Q: What is the target, and where is the site?

A: It is large ribosomal subunit protein bL9 from Nitrosococcus oceani. The site is mostly helical and mixes charged residues with hydrophobic ones. All structures and binding outcomes here are computed predictions, not measurements.

Q: The target sequence is: MEVILLEQVVNLGKLGDKVAVKSGYARNYLIPQGRAVSATKENEAHFESRKAELEKAAGDKVAVAERCKQALADLGSVTIPAKAGTEGKLFGSVGAADIAEALTKAGVEIGKKEVRLPEGALRQVGEYELVIHLHPTVEAPIKVVVTGEEE

The starting antibody Fv, numbered sequentially along each chain, is: VH: QVQLVQSGAEVKKPGASVKVSCKASGYTFDYFIIHWVRQAPGQGLEWMGRIIPFNGNTKYAPRLQDRVTMTRDTSTSTVYMELSSLRSEDTAVYYCARAVLGLSLGRYGLDYWGQGTTVTVSS VL: DVVMTQSPLSLPVTLGQPASISCKSSQSLVDDDGDSLLNWFQQRPGQSPRRLIYKASTRDSGVPDRFSGSGSGTDFTLKISRVEAEDVGVYYCMQSLQEPWTFGQGTRLEIK

Folding the sequences together gives this model.
Amino acid sequence: MEVILLEQVVNLGKLGDKVAVKSGYARNYLIPQGRAVSATKENEAHFESRKAELEKAAGDKVAVAERCKQALADLGSVTIPAKAGTEGKLFGSVGAADIAEALTKAGVEIGKKEVRLPEGALRQVGEYELVIHLHPTVEAPIKVVVTGEEE
Amino acid sequence: QVQLVQSGAEVKKPGASVKVSCKASGYTFDYFIIHWVRQAPGQGLEWMGRIIPFNGNTKYAPRLQDRVTMTRDTSTSTVYMELSSLRSEDTAVYYCARAVLGLSLGRYGLDYWGQGTTVTVSS
Amino acid sequence: DVVMTQSPLSLPVTLGQPASISCKSSQSLVDDDGDSLLNWFQQRPGQSPRRLIYKASTRDSGVPDRFSGSGSGTDFTLKISRVEAEDVGVYYCMQSLQEPWTFGQGTRLEIK
Repeated sequence: MEVILLEQVVNLGKLGDKVAVKSGYARNYLIPQGRAVSATKENEAHFESRKAELEKAAGDKVAVAERCKQALADLGSVTIPAKAGTEGKLFGSVGAADIAEALTKAGVEIGKKEVRLPEGALRQVGEYELVIHLHPTVEAPIKVVVTGEEE
Repeated sequence: QVQLVQSGAEVKKPGASVKVSCKASGYTFDYFIIHWVRQAPGQGLEWMGRIIPFNGNTKYAPRLQDRVTMTRDTSTSTVYMELSSLRSEDTAVYYCARAVLGLSLGRYGLDYWGQGTTVTVSS
Repeated sequence: DVVMTQSPLSLPVTLGQPASISCKSSQSLVDDDGDSLLNWFQQRPGQSPRRLIYKASTRDSGVPDRFSGSGSGTDFTLKISRVEAEDVGVYYCMQSLQEPWTFGQGTRLEIK
């Protein structure tokens, strides 16, 4: 099934690319999320009439992501106090939502889906070097420091 | 301390323009967005638009986009809102307000507000 | 445009009693993360608005814990557990999911 991309999609293409994909991927993910349209004659004409608007919106997203990357670099690290027991094991955990909230409170708005935790939630006090995925073309490192606090 | 200090009250005739300033201090200007919201006498709040200071990009409310212009001066940490072709219904208090810059521009609402600027349009 | 409807528009309350303000949106305010992008502001007489709540239920720094927000999707509530004299003012909800951002009409809270 051929689709026209309405934004950049990692490992697939960029705005305006006509790409062939499995029909299930198009019908159940790309099209319902507004990331692509089917490559019909009518949709090609509609895309061309909106192209400049879509390119501007795509450029704005990248520009914001690059500014967020710079803000994360200027921040350097964020400290998250958490309740810990013996030997620094947390009573609970520090997940993507907790990290996103801490970064946002520190002045850089990050959603939980931008926080990648490939080994799952943090369960120990310590320092962690994480990667924030801001855009398909923009990633930023950040240091997260989990400290123990008594309750 | 975070402050947004706006320019003083203005009285204008219909058809004129007004330019309101909003000077930011106490934070990194480039890492936040400035929005403008107005409030007619005895009325609710109306969002007018916003500007991203680090690159100057703007978005305006469709009702106002033909008449509103937002600019910034990064050297003075100041944002400007200009409304042209003034009408009596533009009589309002005009507020600037700050939002955190992020990928979801709406996750935080407006965390700090200026003191407001009264604009009166009368013949 | 997303229409925001508040009720009641006028809310006289006895000092020390609870108050509740409803806000309804014409469409879902849920974003990609599953958060409802609904904000509450307080405007005391003669003052600029002040943020109380963001993301429907997250209380802003420095806001007393007698203020709480609840709800998701299209139906939201601001509650004040015990109204104090300083709570007099107008309360606004605002959606920040899509531009133009839109406010409710406001709820005027007064002490009986």

The first trial is heavy-chain F54A/G102I. F54 rests on target A63, V64 and R67, while G102 grazes V64, C68 and E109. Would this variant improve on the start?

A: No, it is a large predicted setback. No reliable pose emerges. Losing the ring or crowding the glycine's space could each be responsible.

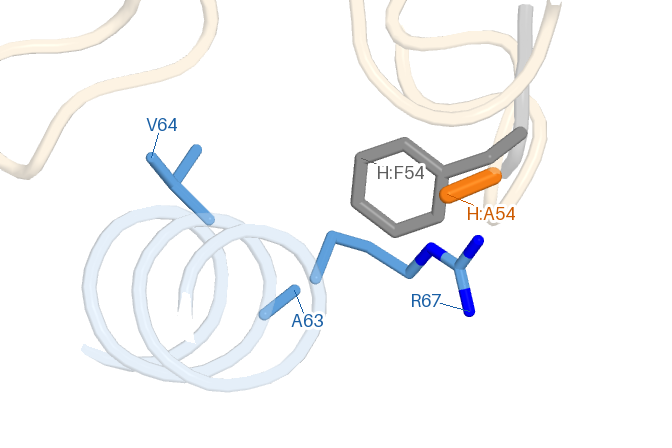
Heavy-chain F54A is shown with the old side chain gray, the new one orange, and target A63, V64 and R67 blue. Here and below, any dashes link polar atoms that lie close in one sampled model; the text counts only contacts that most of the models share.

Q: Heavy-chain V100 lies against target V108 and E109. Would ordering V100K give me a better binder?

A: No, a much worse one is predicted, with no dependable pose. Despite the nearby glutamate, this position may need a nonpolar side chain.

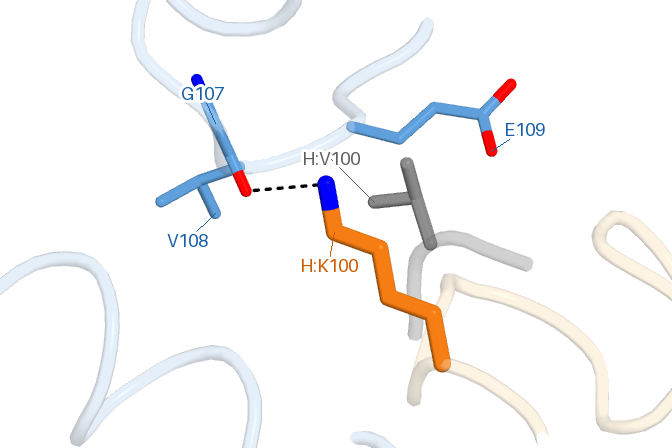
Heavy-chain V100K appears beside target G107, V108 and E109.

Q: How does heavy-chain L103V with light-chain T58K change binding? L103 contacts target A65, E114 and L134, and its backbone hydrogen-bonds to E109. T58 brushes target E101.

A: The pair boosts predicted binding and becomes the current lead. V103 keeps the packing without the hydrogen bond, and K58 finds no steady partner. Light-chain D33 gains contact with target G111, while light-chain K55 loses its salt bridge to E101. These contacts do not readily explain the gain.

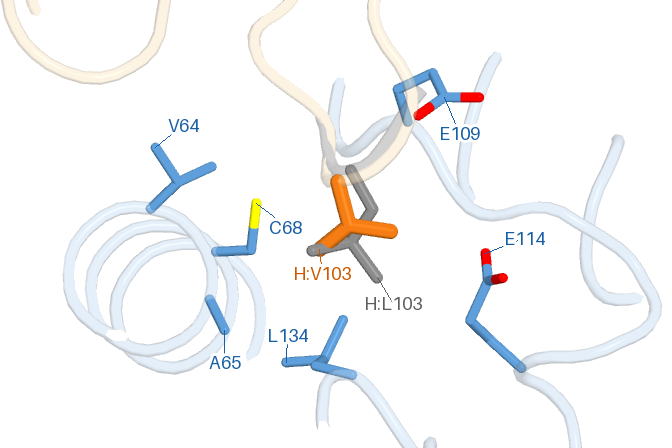
Heavy-chain L103V is drawn with target A65, E109, E114 and L134.

Q: Is heavy-chain F54E/R107K tighter or looser than the current lead? F54 covers target A63, V64 and R67, and R107 forms salt bridges with E109 and E114.

A: Far looser, by prediction, and no pose can be trusted. A charge probably suits the phenylalanine's nonpolar seat poorly, though lysine may also contribute.

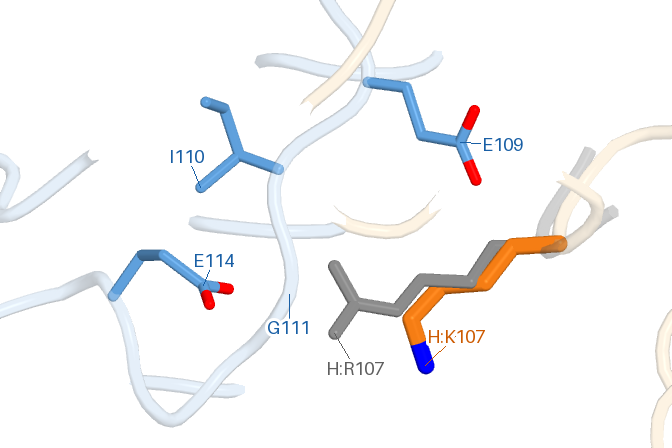
Heavy-chain R107K is shown near target E109 and E114.

Q: Would switching to heavy-chain V103G/R107K be an improvement? It changes the same arginine, plus the valine touching target A65, E114 and L134.

A: No, the predicted setback is large. Both new residues merely skim target E109. Lost packing and lost salt bridges are both plausible causes.

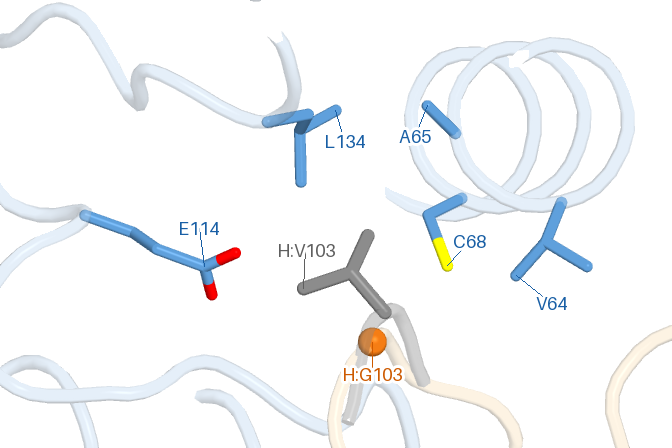
Heavy-chain V103G appears with target A65, E114 and L134.

Q: Heavy-chain S104 only grazes target E109. Would S104Y give me a better binder?

A: Yes, a better one is predicted, and it joins the current lead. Y104 contacts target E109 and E114, hydrogen-bonding to E114 and, through its backbone, to E109. The backbones of heavy-chain L101, G106 and R107 also gain bonds to E109, although R107 loses its E114 salt bridge. The tyrosine may settle the loop around E109.

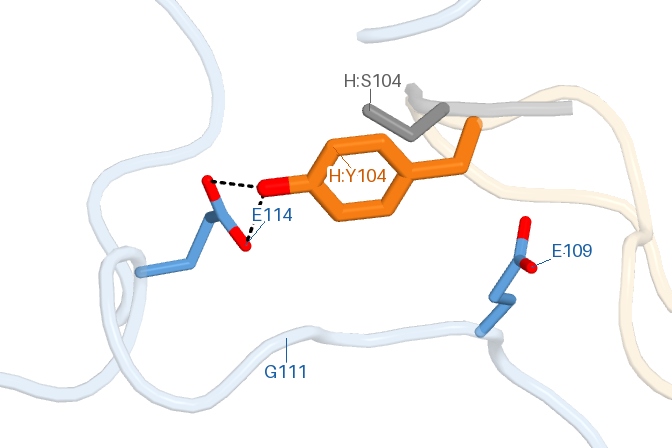
Heavy-chain S104Y is drawn beside target E109, G111 and E114.

Q: What does heavy-chain L101I/Y108G do to binding? L101 touches target V64 and R67 and shares a backbone hydrogen bond with E109. Y108 leans on target T104 and E109.

A: It sharply erodes predicted binding. I101 keeps the packing but loses the bond, while the G108 backbone bonds to E109. Heavy-chain V100 loses target G107, and heavy-chain Y104 loses its E109 packing and E114 bond. Either substitution might shift the loop.

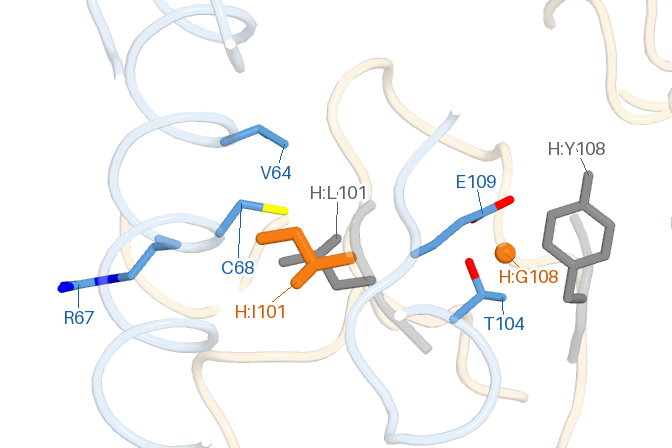
Heavy-chain L101I/Y108G is shown with target V64, R67, T104 and E109.

Q: Is heavy-chain L101V alone, replacing that leucine on target V64 and R67, tighter or looser?

A: Much looser in the prediction, with no credible pose. Valine, like isoleucine, branches next to the backbone, which this position may tolerate poorly.

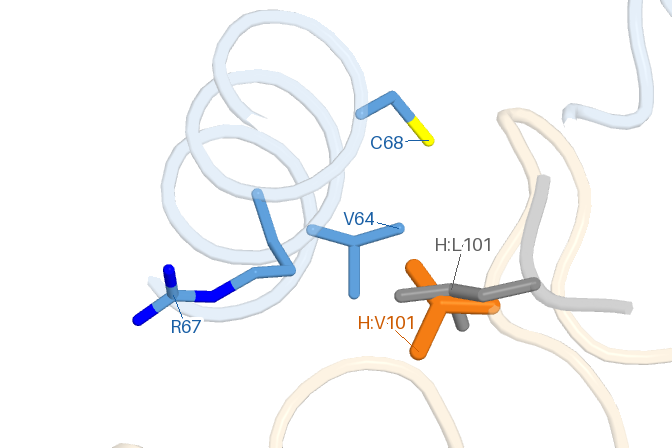
Heavy-chain L101V appears near target V64, R67 and C68.

Q: Would heavy-chain F54Y, adding a hydroxyl to the ring on target A63, V64 and R67, improve the current lead?

A: No, it is a major predicted setback. Y54 hydrogen-bonds to the A63 and V64 backbones but stops packing against V64. Heavy-chain R107 regains its salt bridge to target E114, yet heavy-chain D30 loses one to R67, and heavy-chain Y104 loses its E109 packing and E114 bond. Accommodating the hydroxyl may displace the binder.

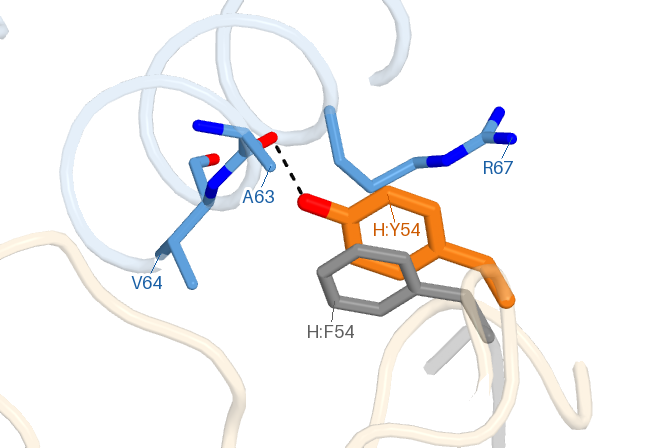
Heavy-chain F54Y is drawn with target A63, V64 and R67.

Q: Would ordering heavy-chain D30E/F54I get me a better binder? D30 pairs with target R67, which F54 touches along with A63 and V64.

A: No, expect a far worse one. No convincing pose forms. Isoleucine may be a poor substitute for a flat ring, but the longer acid could matter too.

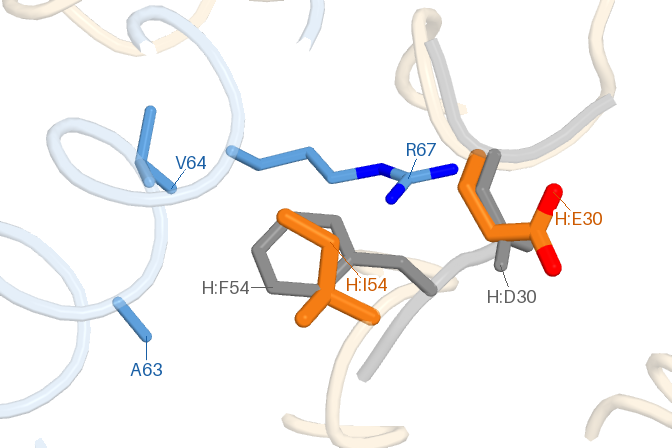
Heavy-chain D30E/F54I appears beside target A63, V64 and R67.

Q: How does heavy-chain V100L/Y108G affect binding? V100 now contacts target G107 and E109, and Y108 contacts T104 and E109.

A: It strengthens predicted binding, so both substitutions enter the current lead. L100 keeps the valine's contacts and adds T104, and the G108 backbone bonds to E109. Heavy-chain L101 loses its bond to E109, and heavy-chain Y104 its packing there. Leucine may fill space the tyrosine vacates, though neither substitution is tested alone.

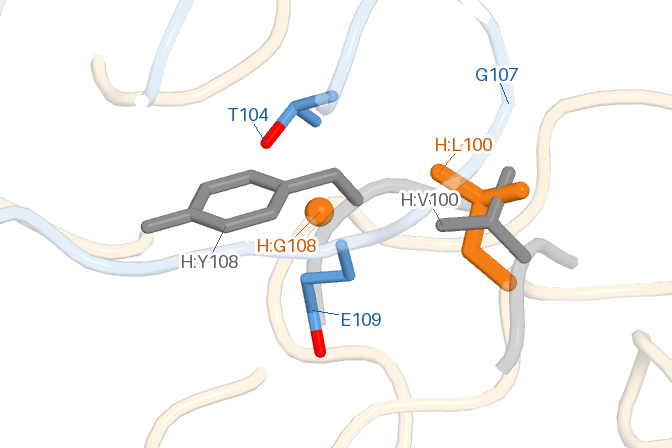
Heavy-chain V100L/Y108G is shown with target T104, G107 and E109.

Q: Is heavy-chain D30S with light-chain D33K tighter or looser? D30 bridges to target R67. D33 touches target G111 and K112, bonds to the K112 and K113 backbones, and sits near the like-charged E114.

A: Far looser, as modelled, with no reliable pose. Losing the salt bridge or the backbone bonds may outweigh any relief of repulsion.

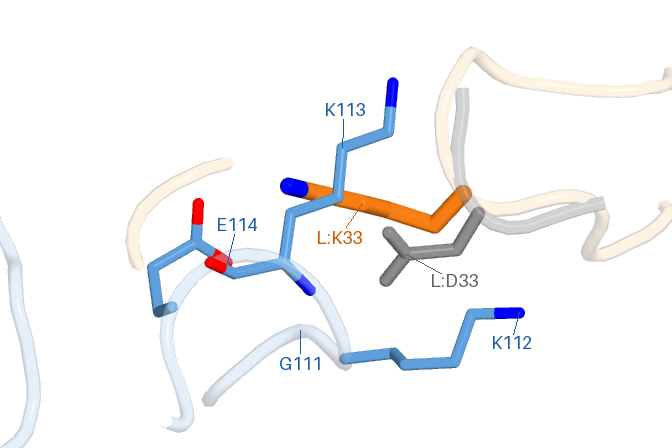
Light-chain D33K is overlaid on the earlier design's pose beside target G111, K112, K113 and E114.

Q: Would adopting heavy-chain L105F/R107P be an improvement? L105 brushes target E109, and the R107 backbone bonds to it.

A: No, a large setback is predicted. F105 reaches target V64 and P107 rests on E109, but heavy-chain V103 loses A65 and light-chain D32 loses K113. Proline cannot donate a backbone hydrogen bond, a likely cost, though the new phenyl ring may also disturb the loop.

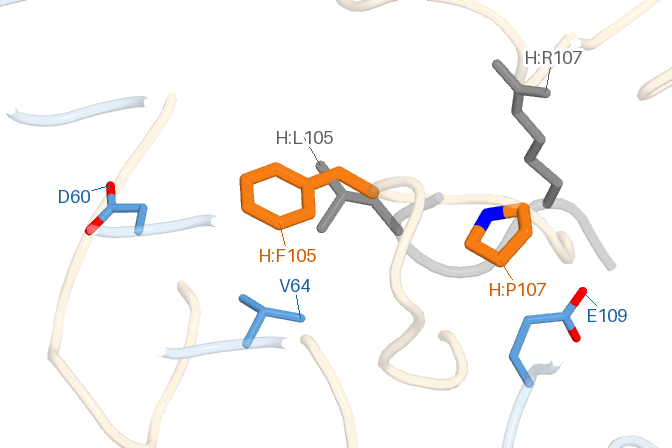
Heavy-chain L105F/R107P is drawn with target D60, V64 and E109.

Q: Would light-chain D33E, lengthening the acid that holds the target K112 and K113 backbones, give a better binder?

A: No, a roughly equivalent one is predicted, so the current lead stays. E33 keeps those bonds, adds another to K112 and packs against K113, while light-chain D32 loses its K113 packing. The acid remains near target E114, and the changes may cancel.

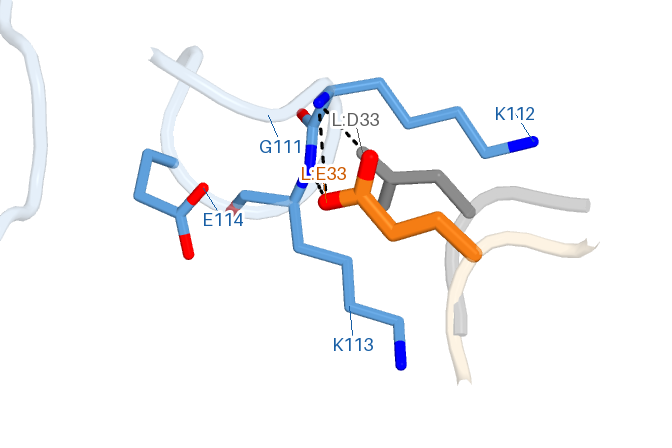
Light-chain D33E appears with target G111, K112, K113 and E114.

Q: Which design is best overall?

A: The one with heavy-chain V100L/L103V/S104Y/Y108G and light-chain T58K. It is predicted to bind far better than the start, with moderate confidence in its interface.

Its sequence is: VH: QVQLVQSGAEVKKPGASVKVSCKASGYTFDYFIIHWVRQAPGQGLEWMGRIIPFNGNTKYAPRLQDRVTMTRDTSTSTVYMELSSLRSEDTAVYYCARALLGVYLGRGGLDYWGQGTTVTVSS VL: DVVMTQSPLSLPVTLGQPASISCKSSQSLVDDDGDSLLNWFQQRPGQSPRRLIYKASKRDSGVPDRFSGSGSGTDFTLKISRVEAEDVGVYYCMQSLQEPWTFGQGTRLEIK

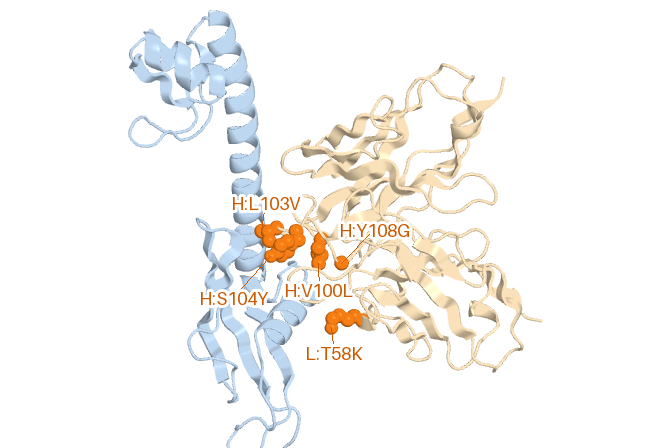
The whole complex shows the target in pale blue, the binder in pale orange and the substituted side chains as orange spheres.

Q: What does this target want from a binder?

A: The predictions favor nonpolar heavy-chain packing: F54 and L101 on target V64 and R67, V103 on A65 and L134, and L100, paired with G108, on T104. They also favor heavy-chain Y104 bonding to target E114, and the backbone of heavy-chain positions 106 to 108 bonding to E109. Around these, heavy-chain D30, Y31 and N57 engage target R67, D74 and D60 respectively, and either acid serves at light-chain position 33.

In the heavy chain, they argue against lysine at 100, valine at 101 and even tyrosine at 54. Glycine at 103 and replacements for R107 also look risky, though those appear only alongside other substitutions.